# Mutating a minibinder against a LuxR family regulator

The target was a regulatory LuxR family protein from Micromonospora.

Target sequence: MPVHDGLATAPPAGDSLPTLEVSKLDRDILRQLAAGHTDEATAVRLNVSPRTVRRRVALIGEQLGVQGRFGLGVAAAQLGLVSVRRR

Starting binder: SRLRRILRRLRRAARRNGISPEFFAFFARNFRRYYHRHFPHHHHDDDDALEALVEQIEADEARVRRLVRAGRAGRIRRRQ

Folding the sequences together gives this model.
Amino acid sequence: MPVHDGLATAPPAGDSLPTLEVSKLDRDILRQLAAGHTDEATAVRLNVSPRTVRRRVALIGEQLGVQGRFGLGVAAAQLGLVSVRRR
Amino acid sequence: SRLRRILRRLRRAARRNGISPEFFAFFARNFRRYYHRHFPHHHHDDDDALEALVEQIEADEARVRRLVRAGRAGRIRRRQ
């Protein structure tokens, strides 16, 4: 079975908490940070500005309640947002 | 060694928080690379920074467990 992607179904809006939308860029950022790369190295590898990396990391971390790069990477992996396969 | 003691500590915390051995192995591989890059010498100024990092990781592991167990994974959408 493929890794559970965690995004198949969300409840309809209303009084519900906001839903965090995670783009392909966001998933790529999370993968780089889980691997231990800096915001600057991540920006170079993904061809975006370091400001963009920092902004997306801050938003995702706040929404998940996670503060550090390693915890964010583990969260992403356990939620199926990134793969932990050895490659 | 210090790295080995840290990883043992973090593995115990990961187990307490329901993080699987597979995901912990992924974390540990990457943490070891980061550790050797950023703490290559046993310098006393690094001790406080390293302890703060370890405490942050432990806290984040506990937060991830709560998120996953609460079923909030469905509140995250892949946009594309």

All structures and binding effects were modelled in silico rather than measured.

## Design 1: R78L

R78L, in the binder's C-terminal strand, was predicted to be neutral. Arg78 had rested against the target's Arg27, putting like charges close together, whereas leucine leaned on the target's Val22. Trading possible repulsion for a nonpolar contact brought no clear benefit here, and the starting binder remained the template.

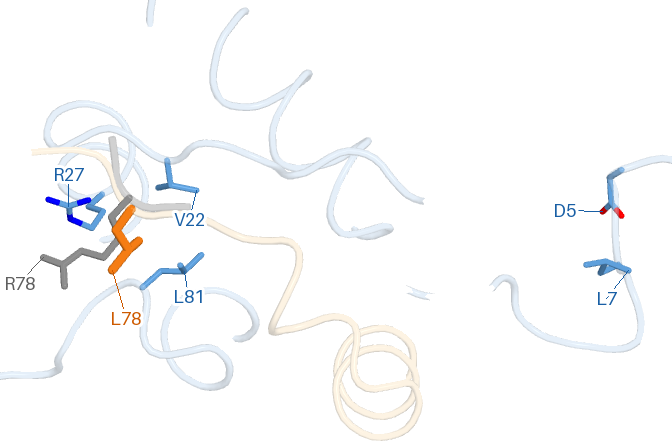
R78L near target Val22 and Arg27, with the old side chain in gray, the new one in orange and target residues in blue. Each close-up shows one of several predicted models, with close polar atoms joined by dashes; the description keeps to bonds found in a majority of the models.

## Design 2: F23I

F23I, in helix 2, produced a large predicted gain and became the template. Phe23 had touched the target's Ala77, Gln78 and Val84; isoleucine kept Ala77 and Gln78 but exchanged Val84 for Val74. The smaller, branched side chain may have fitted this target helix more closely. Elsewhere, the binder's Gly18 backbone gained a hydrogen bond to target Gln78, and binder Arg77 formed a salt bridge with target Glu21.

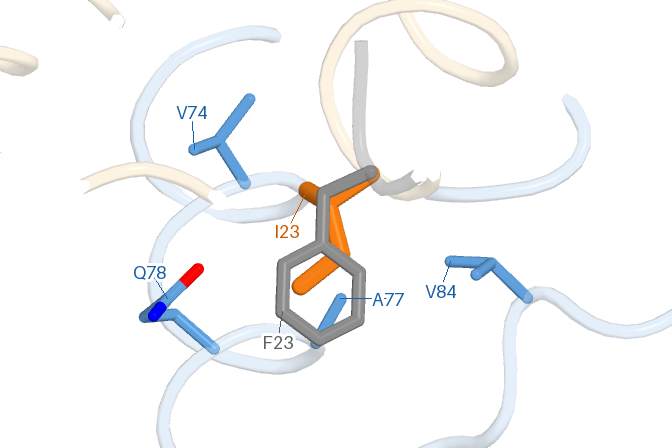
F23I with target Val74, Ala77, Gln78 and Val84.

## Design 3: R78L

When R78L was repeated on the Ile23 template, predicted affinity rose, and the mutation was kept. Here Arg78 had lain against target Arg27 and hydrogen-bonded to the backbone of target Gly80. Leucine gave up that bond but contacted both Val22 and Arg27 on the target. Since the same mutation had been neutral earlier, its value probably depended on how Ile23 seated the binder.

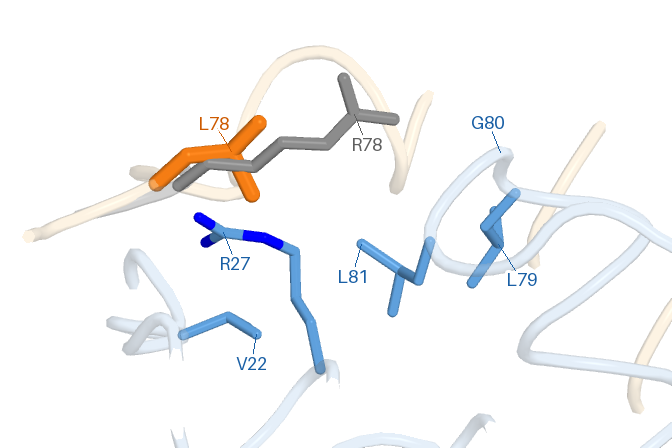
R78L with target Val22, Arg27 and Gly80.

## Design 4: F26N

The calculation favored F26N, in helix 2, and it was carried forward. The phenyl ring had covered the target's Ala34 and Val84. Asparagine stayed against Val84 and hydrogen-bonded to the Ala34 backbone, suggesting that a small amide suited this partly polar spot. The backbone of binder Ser20 also picked up a hydrogen bond to target Gln78.

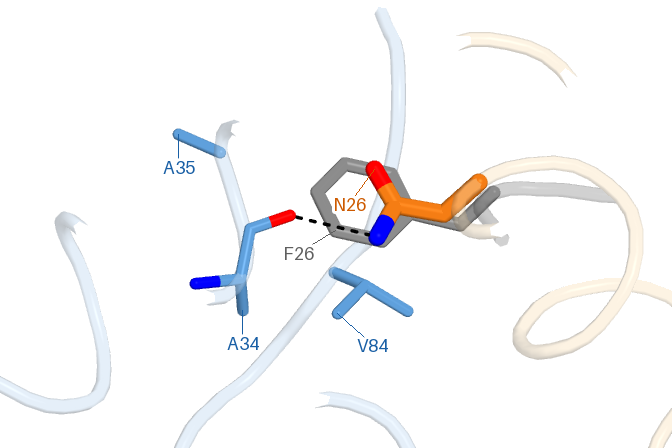
F26N beside target Ala34, Ala35 and Val84.

## Design 5: R4E, A13N and R63Q

Together, R4E, A13N and R63Q were predicted to strengthen binding, and all three entered the template. Binder positions 4 and 13, in helix 1, had no lasting target contact before or after. In helix 3, Gln63 did what arginine had done, bonding to the backbone of target Leu64 and touching target Gly65. Reducing the binder's considerable positive charge may have helped, but no single mutation could be credited.

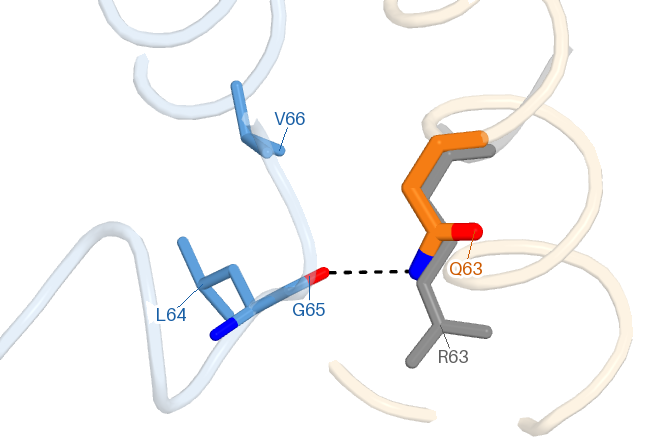
R63Q with target Leu64, Gly65 and Val66.

## Design 6: E22A

E22A, in helix 2, left predicted affinity about the same and was not adopted. Glu22 had sat against the target's Val84 and Arg85, forming a salt bridge with the latter, while alanine only grazed them. The ion pair apparently contributed little, as often happens when water competes for the charges.

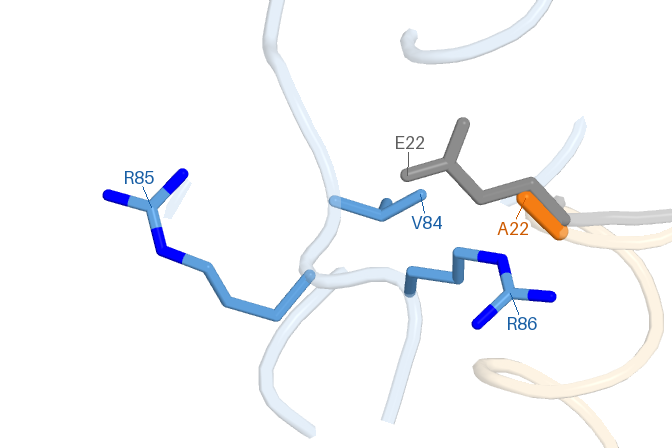
E22A near target Val84, Arg85 and Arg86.

## Design 7: I19L, Y34R and R79K

Combining I19L, Y34R and R79K caused a large predicted loss, so the template stood. In a binder loop, Leu19 preserved isoleucine's contact with target Val74. In helix 2, Tyr34 had packed against target Phe70, but arginine merely brushed the target around Gly36 and Thr38. In the strand, Lys79 retained the salt bridge to target Glu21 but lost the backbone pairing with target Val22.

The binder also shifted, and its Asn26 and Asn30 lost their hydrogen bonds to target Ala34. Removing the aromatic contact was a plausible cause, though none of these mutations was tested alone.

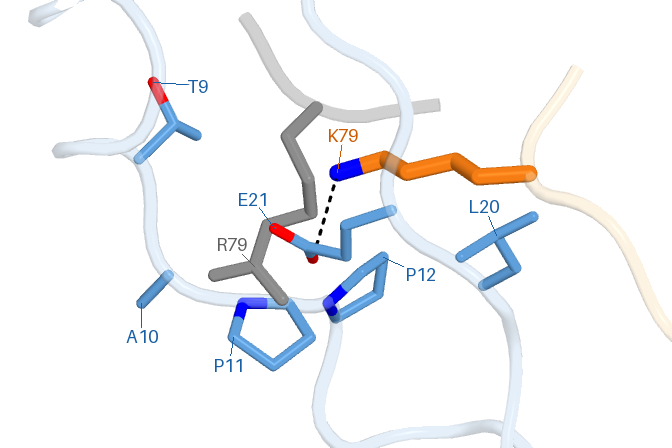
R79K near target Leu20 and Glu21, with the old binder superimposed on the new pose.

## Design 8: G71R

G71R, in the loop before the binder's strand, was neutral in the calculation and was set aside. Glycine had hardly reached target Leu17, whereas arginine hydrogen-bonded to the backbone of target Leu79. However, the binder's neighboring Arg72 let go of target Leu17, Pro18 and Leu64, so gains and losses may have cancelled.

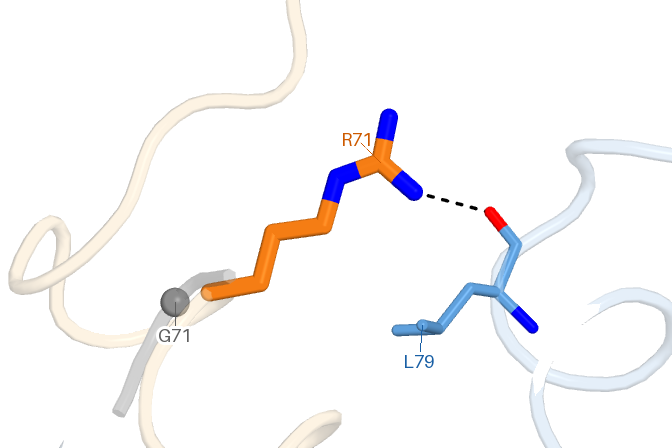
G71R beside target Leu79.

## Design 9: R79Y

Predicted affinity held steady with R79Y, and the template kept arginine. Tyrosine replaced the salt bridge to target Glu21 with a hydrogen bond and lay against target Glu21 and Ser23. Backbone pairing with target Val22 survived, and perhaps mattered more than the charge at this strand position.

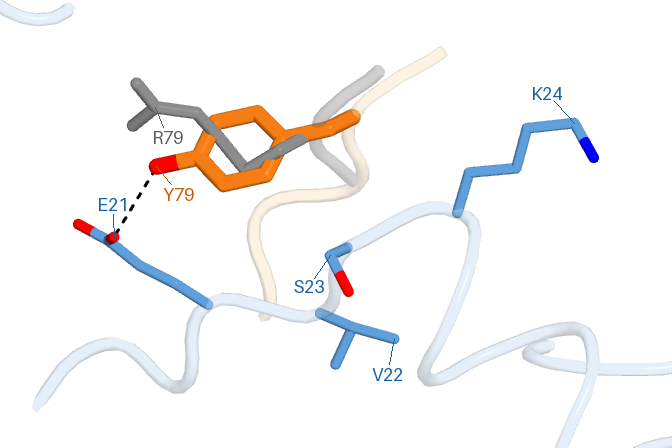
R79Y with target Glu21, Val22 and Ser23.

## Design 10: Q56E

Q56E, in helix 3, was strongly disfavored by the calculation and was dropped. Gln56 had nestled against the target's loop residues Gln67 and Gly68, while glutamate held no stable contact. Because the two side chains are nearly the same size, charge was the likely problem, possibly through the cost of desolvating a carboxylate or repulsion from the binder's nearby Asp60.

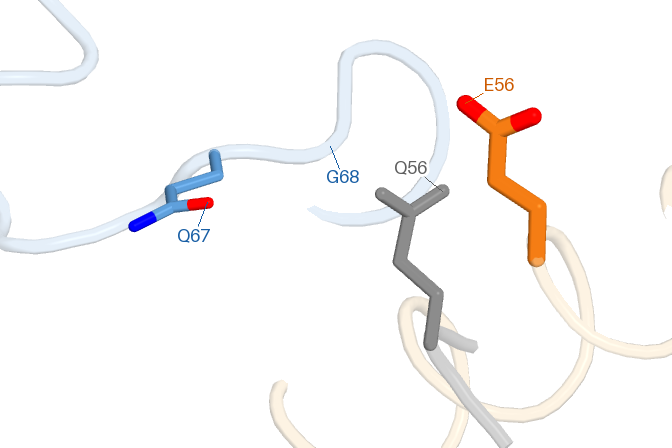
Q56E next to target Gln67 and Gly68.

## Design 11: D60Y

With D60Y, also in helix 3, predicted affinity fell sharply, and aspartate was retained. Asp60 had hydrogen-bonded to the backbone of target Gln67 and Gly68 while fitting against target Val66, Gln67 and Gly71. The tyrosine variant could not be placed reliably, leaving its contacts unknown. A bulky ring probably could not stand in for a short carboxylate tucked against the loop backbone.

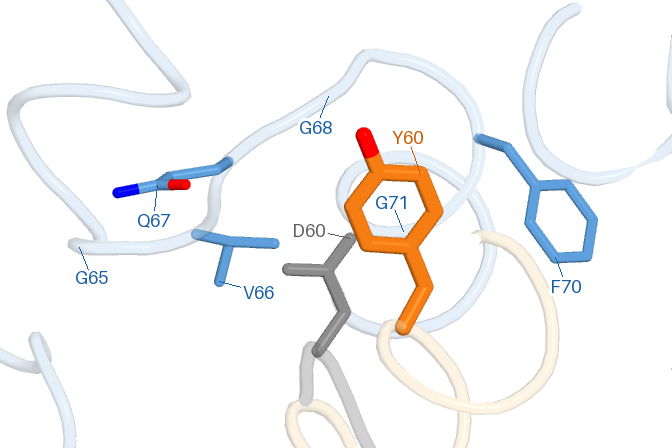
D60Y with target Val66, Gln67, Gly68 and Gly71.

## Design 12: Q56D

Q56D was predicted to be highly deleterious and was discarded. Where glutamine had contacted target Gln67 and Gly68, aspartate left the model without a trustworthy binding arrangement. Taken with Q56E, this suggested that binder position 56 tolerated negative charge poorly at either side-chain length.

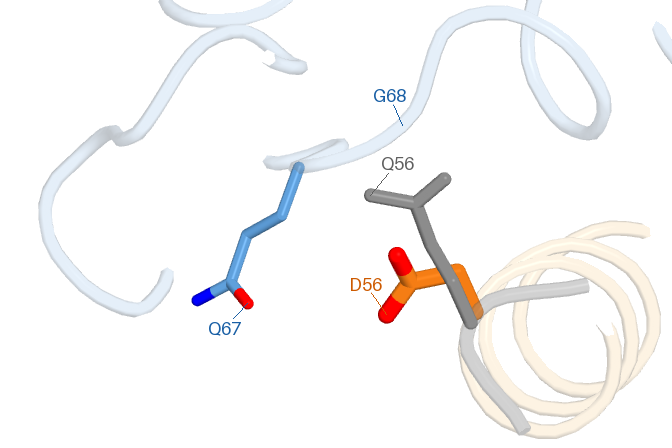
Q56D beside target Gln67 and Gly68.

## Design 13: R37S

R37S, in helix 2, made no appreciable difference to predicted binding, and the template was unchanged. Neither arginine nor serine engaged the target consistently, which would explain the tolerance. A new hydrogen bond from binder Arg33 to the backbone of target Ala35 brought no evident advantage.

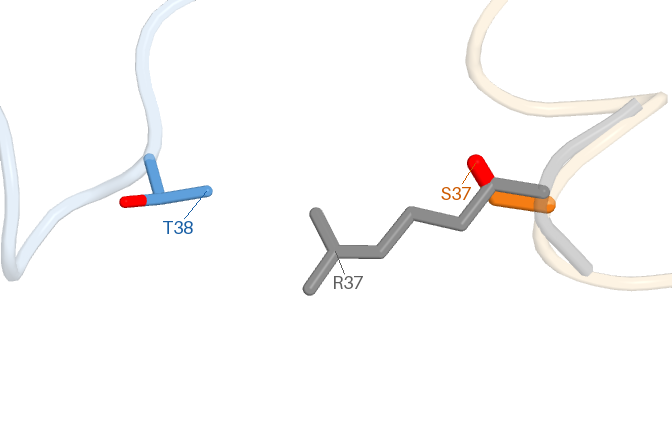
R37S with target Thr38.

## Design 14: R29E

R29E, in helix 2, was predicted to weaken binding and was not kept. Arg29 had been close to the target's Arg86, yet reversing the charge produced no salt bridge or other persistent contact. Farther away, binder Arg72 lost its packing against target Leu17, Leu64 and Leu79. The contacts did not clearly explain the decline.

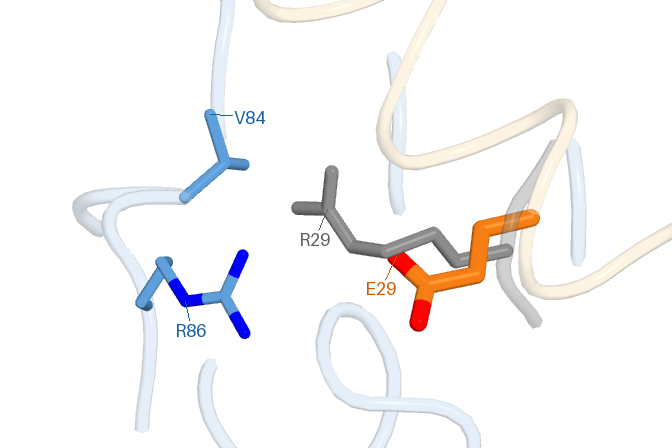
R29E near target Val84 and Arg86.

## Design 15: R29W, R37Q and R79H

The combination of R29W, R37Q and R79H was predicted to be neutral and did not replace the template. Trp29 removed the like-charge pairing with target Arg86 and rested on target Arg87, while binder position 37 still had no steady partner. His79 exchanged the salt bridge to target Glu21 for a hydrogen bond, touched target Ser23 and stayed paired with target Val22.

Binder Arg72 lost the same packing as in design 14, so that loss alone was unlikely to explain the R29E result. Opposing effects among the three mutations could not be excluded.

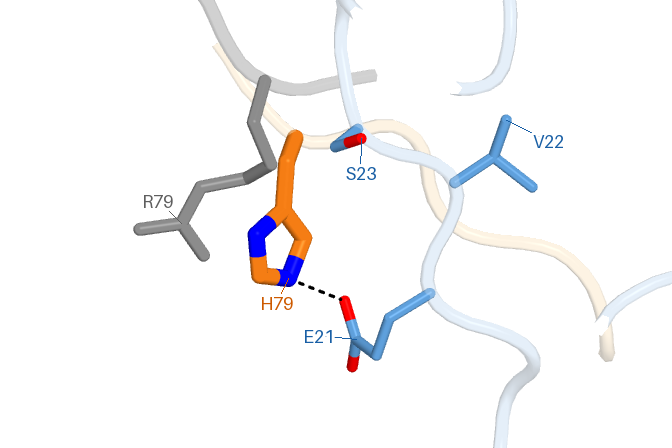
R79H with target Glu21, Val22 and Ser23.

## Design 16: S20M

S20M, in the loop before helix 2, gave neither a predicted gain nor a loss and was left out. Serine and methionine both hydrogen-bonded to target Gln78 through their backbone, which probably made the side chain's identity unimportant.

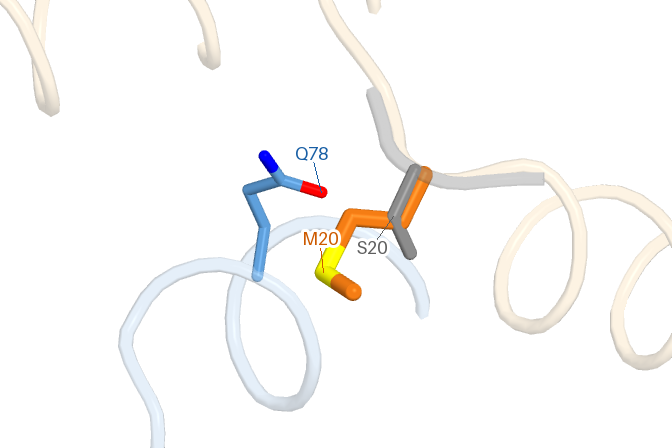
S20M beside target Gln78.

## The best design overall

Design 5 ranked best, with predicted binding far stronger than that of the starting binder. It carried R4E, A13N, F23I, F26N, R63Q and R78L, and its interface was modelled with confidence.

Final sequence: SRLERILRRLRRNARRNGISPEIFANFARNFRRYYHRHFPHHHHDDDDALEALVEQIEADEAQVRRLVRAGRAGRIRLRQ

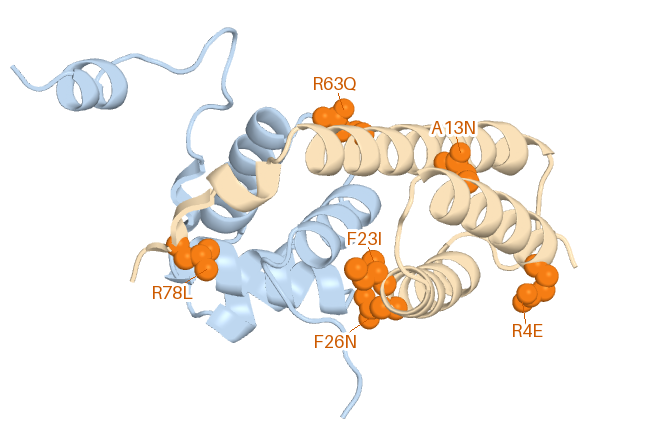
The final complex, with the target in pale blue, the binder in pale orange and side chains that differ from the start as orange spheres.

## What this target wants from a binder

The predictions favored hydrophobic coverage of the target helix bearing Phe70, Val74 and Ala77, with isoleucine much preferred to phenylalanine at binder position 23. The binder's Ile19, Phe27, Phe31, Tyr34, Ile57 and Val64 also lined that helix, although none was tested individually.

Against target backbone, the calculation preferred compact polar side chains: binder Asn26 at target Ala34, and binder Asp60 with an uncharged Gln56 at the target's Gln67–Gly68 loop. The binder's strand paired with target Leu20 and Val22, and leucine was favored at its position 78 once Ile23 was present. Binder positions 20, 22, 37, 71 and 79 accepted the single mutations tried without predicted benefit.

By these predictions, the changes to avoid were an acidic residue at binder position 56, tyrosine at 60, the I19L/Y34R/R79K combination and, less severely, glutamate at 29.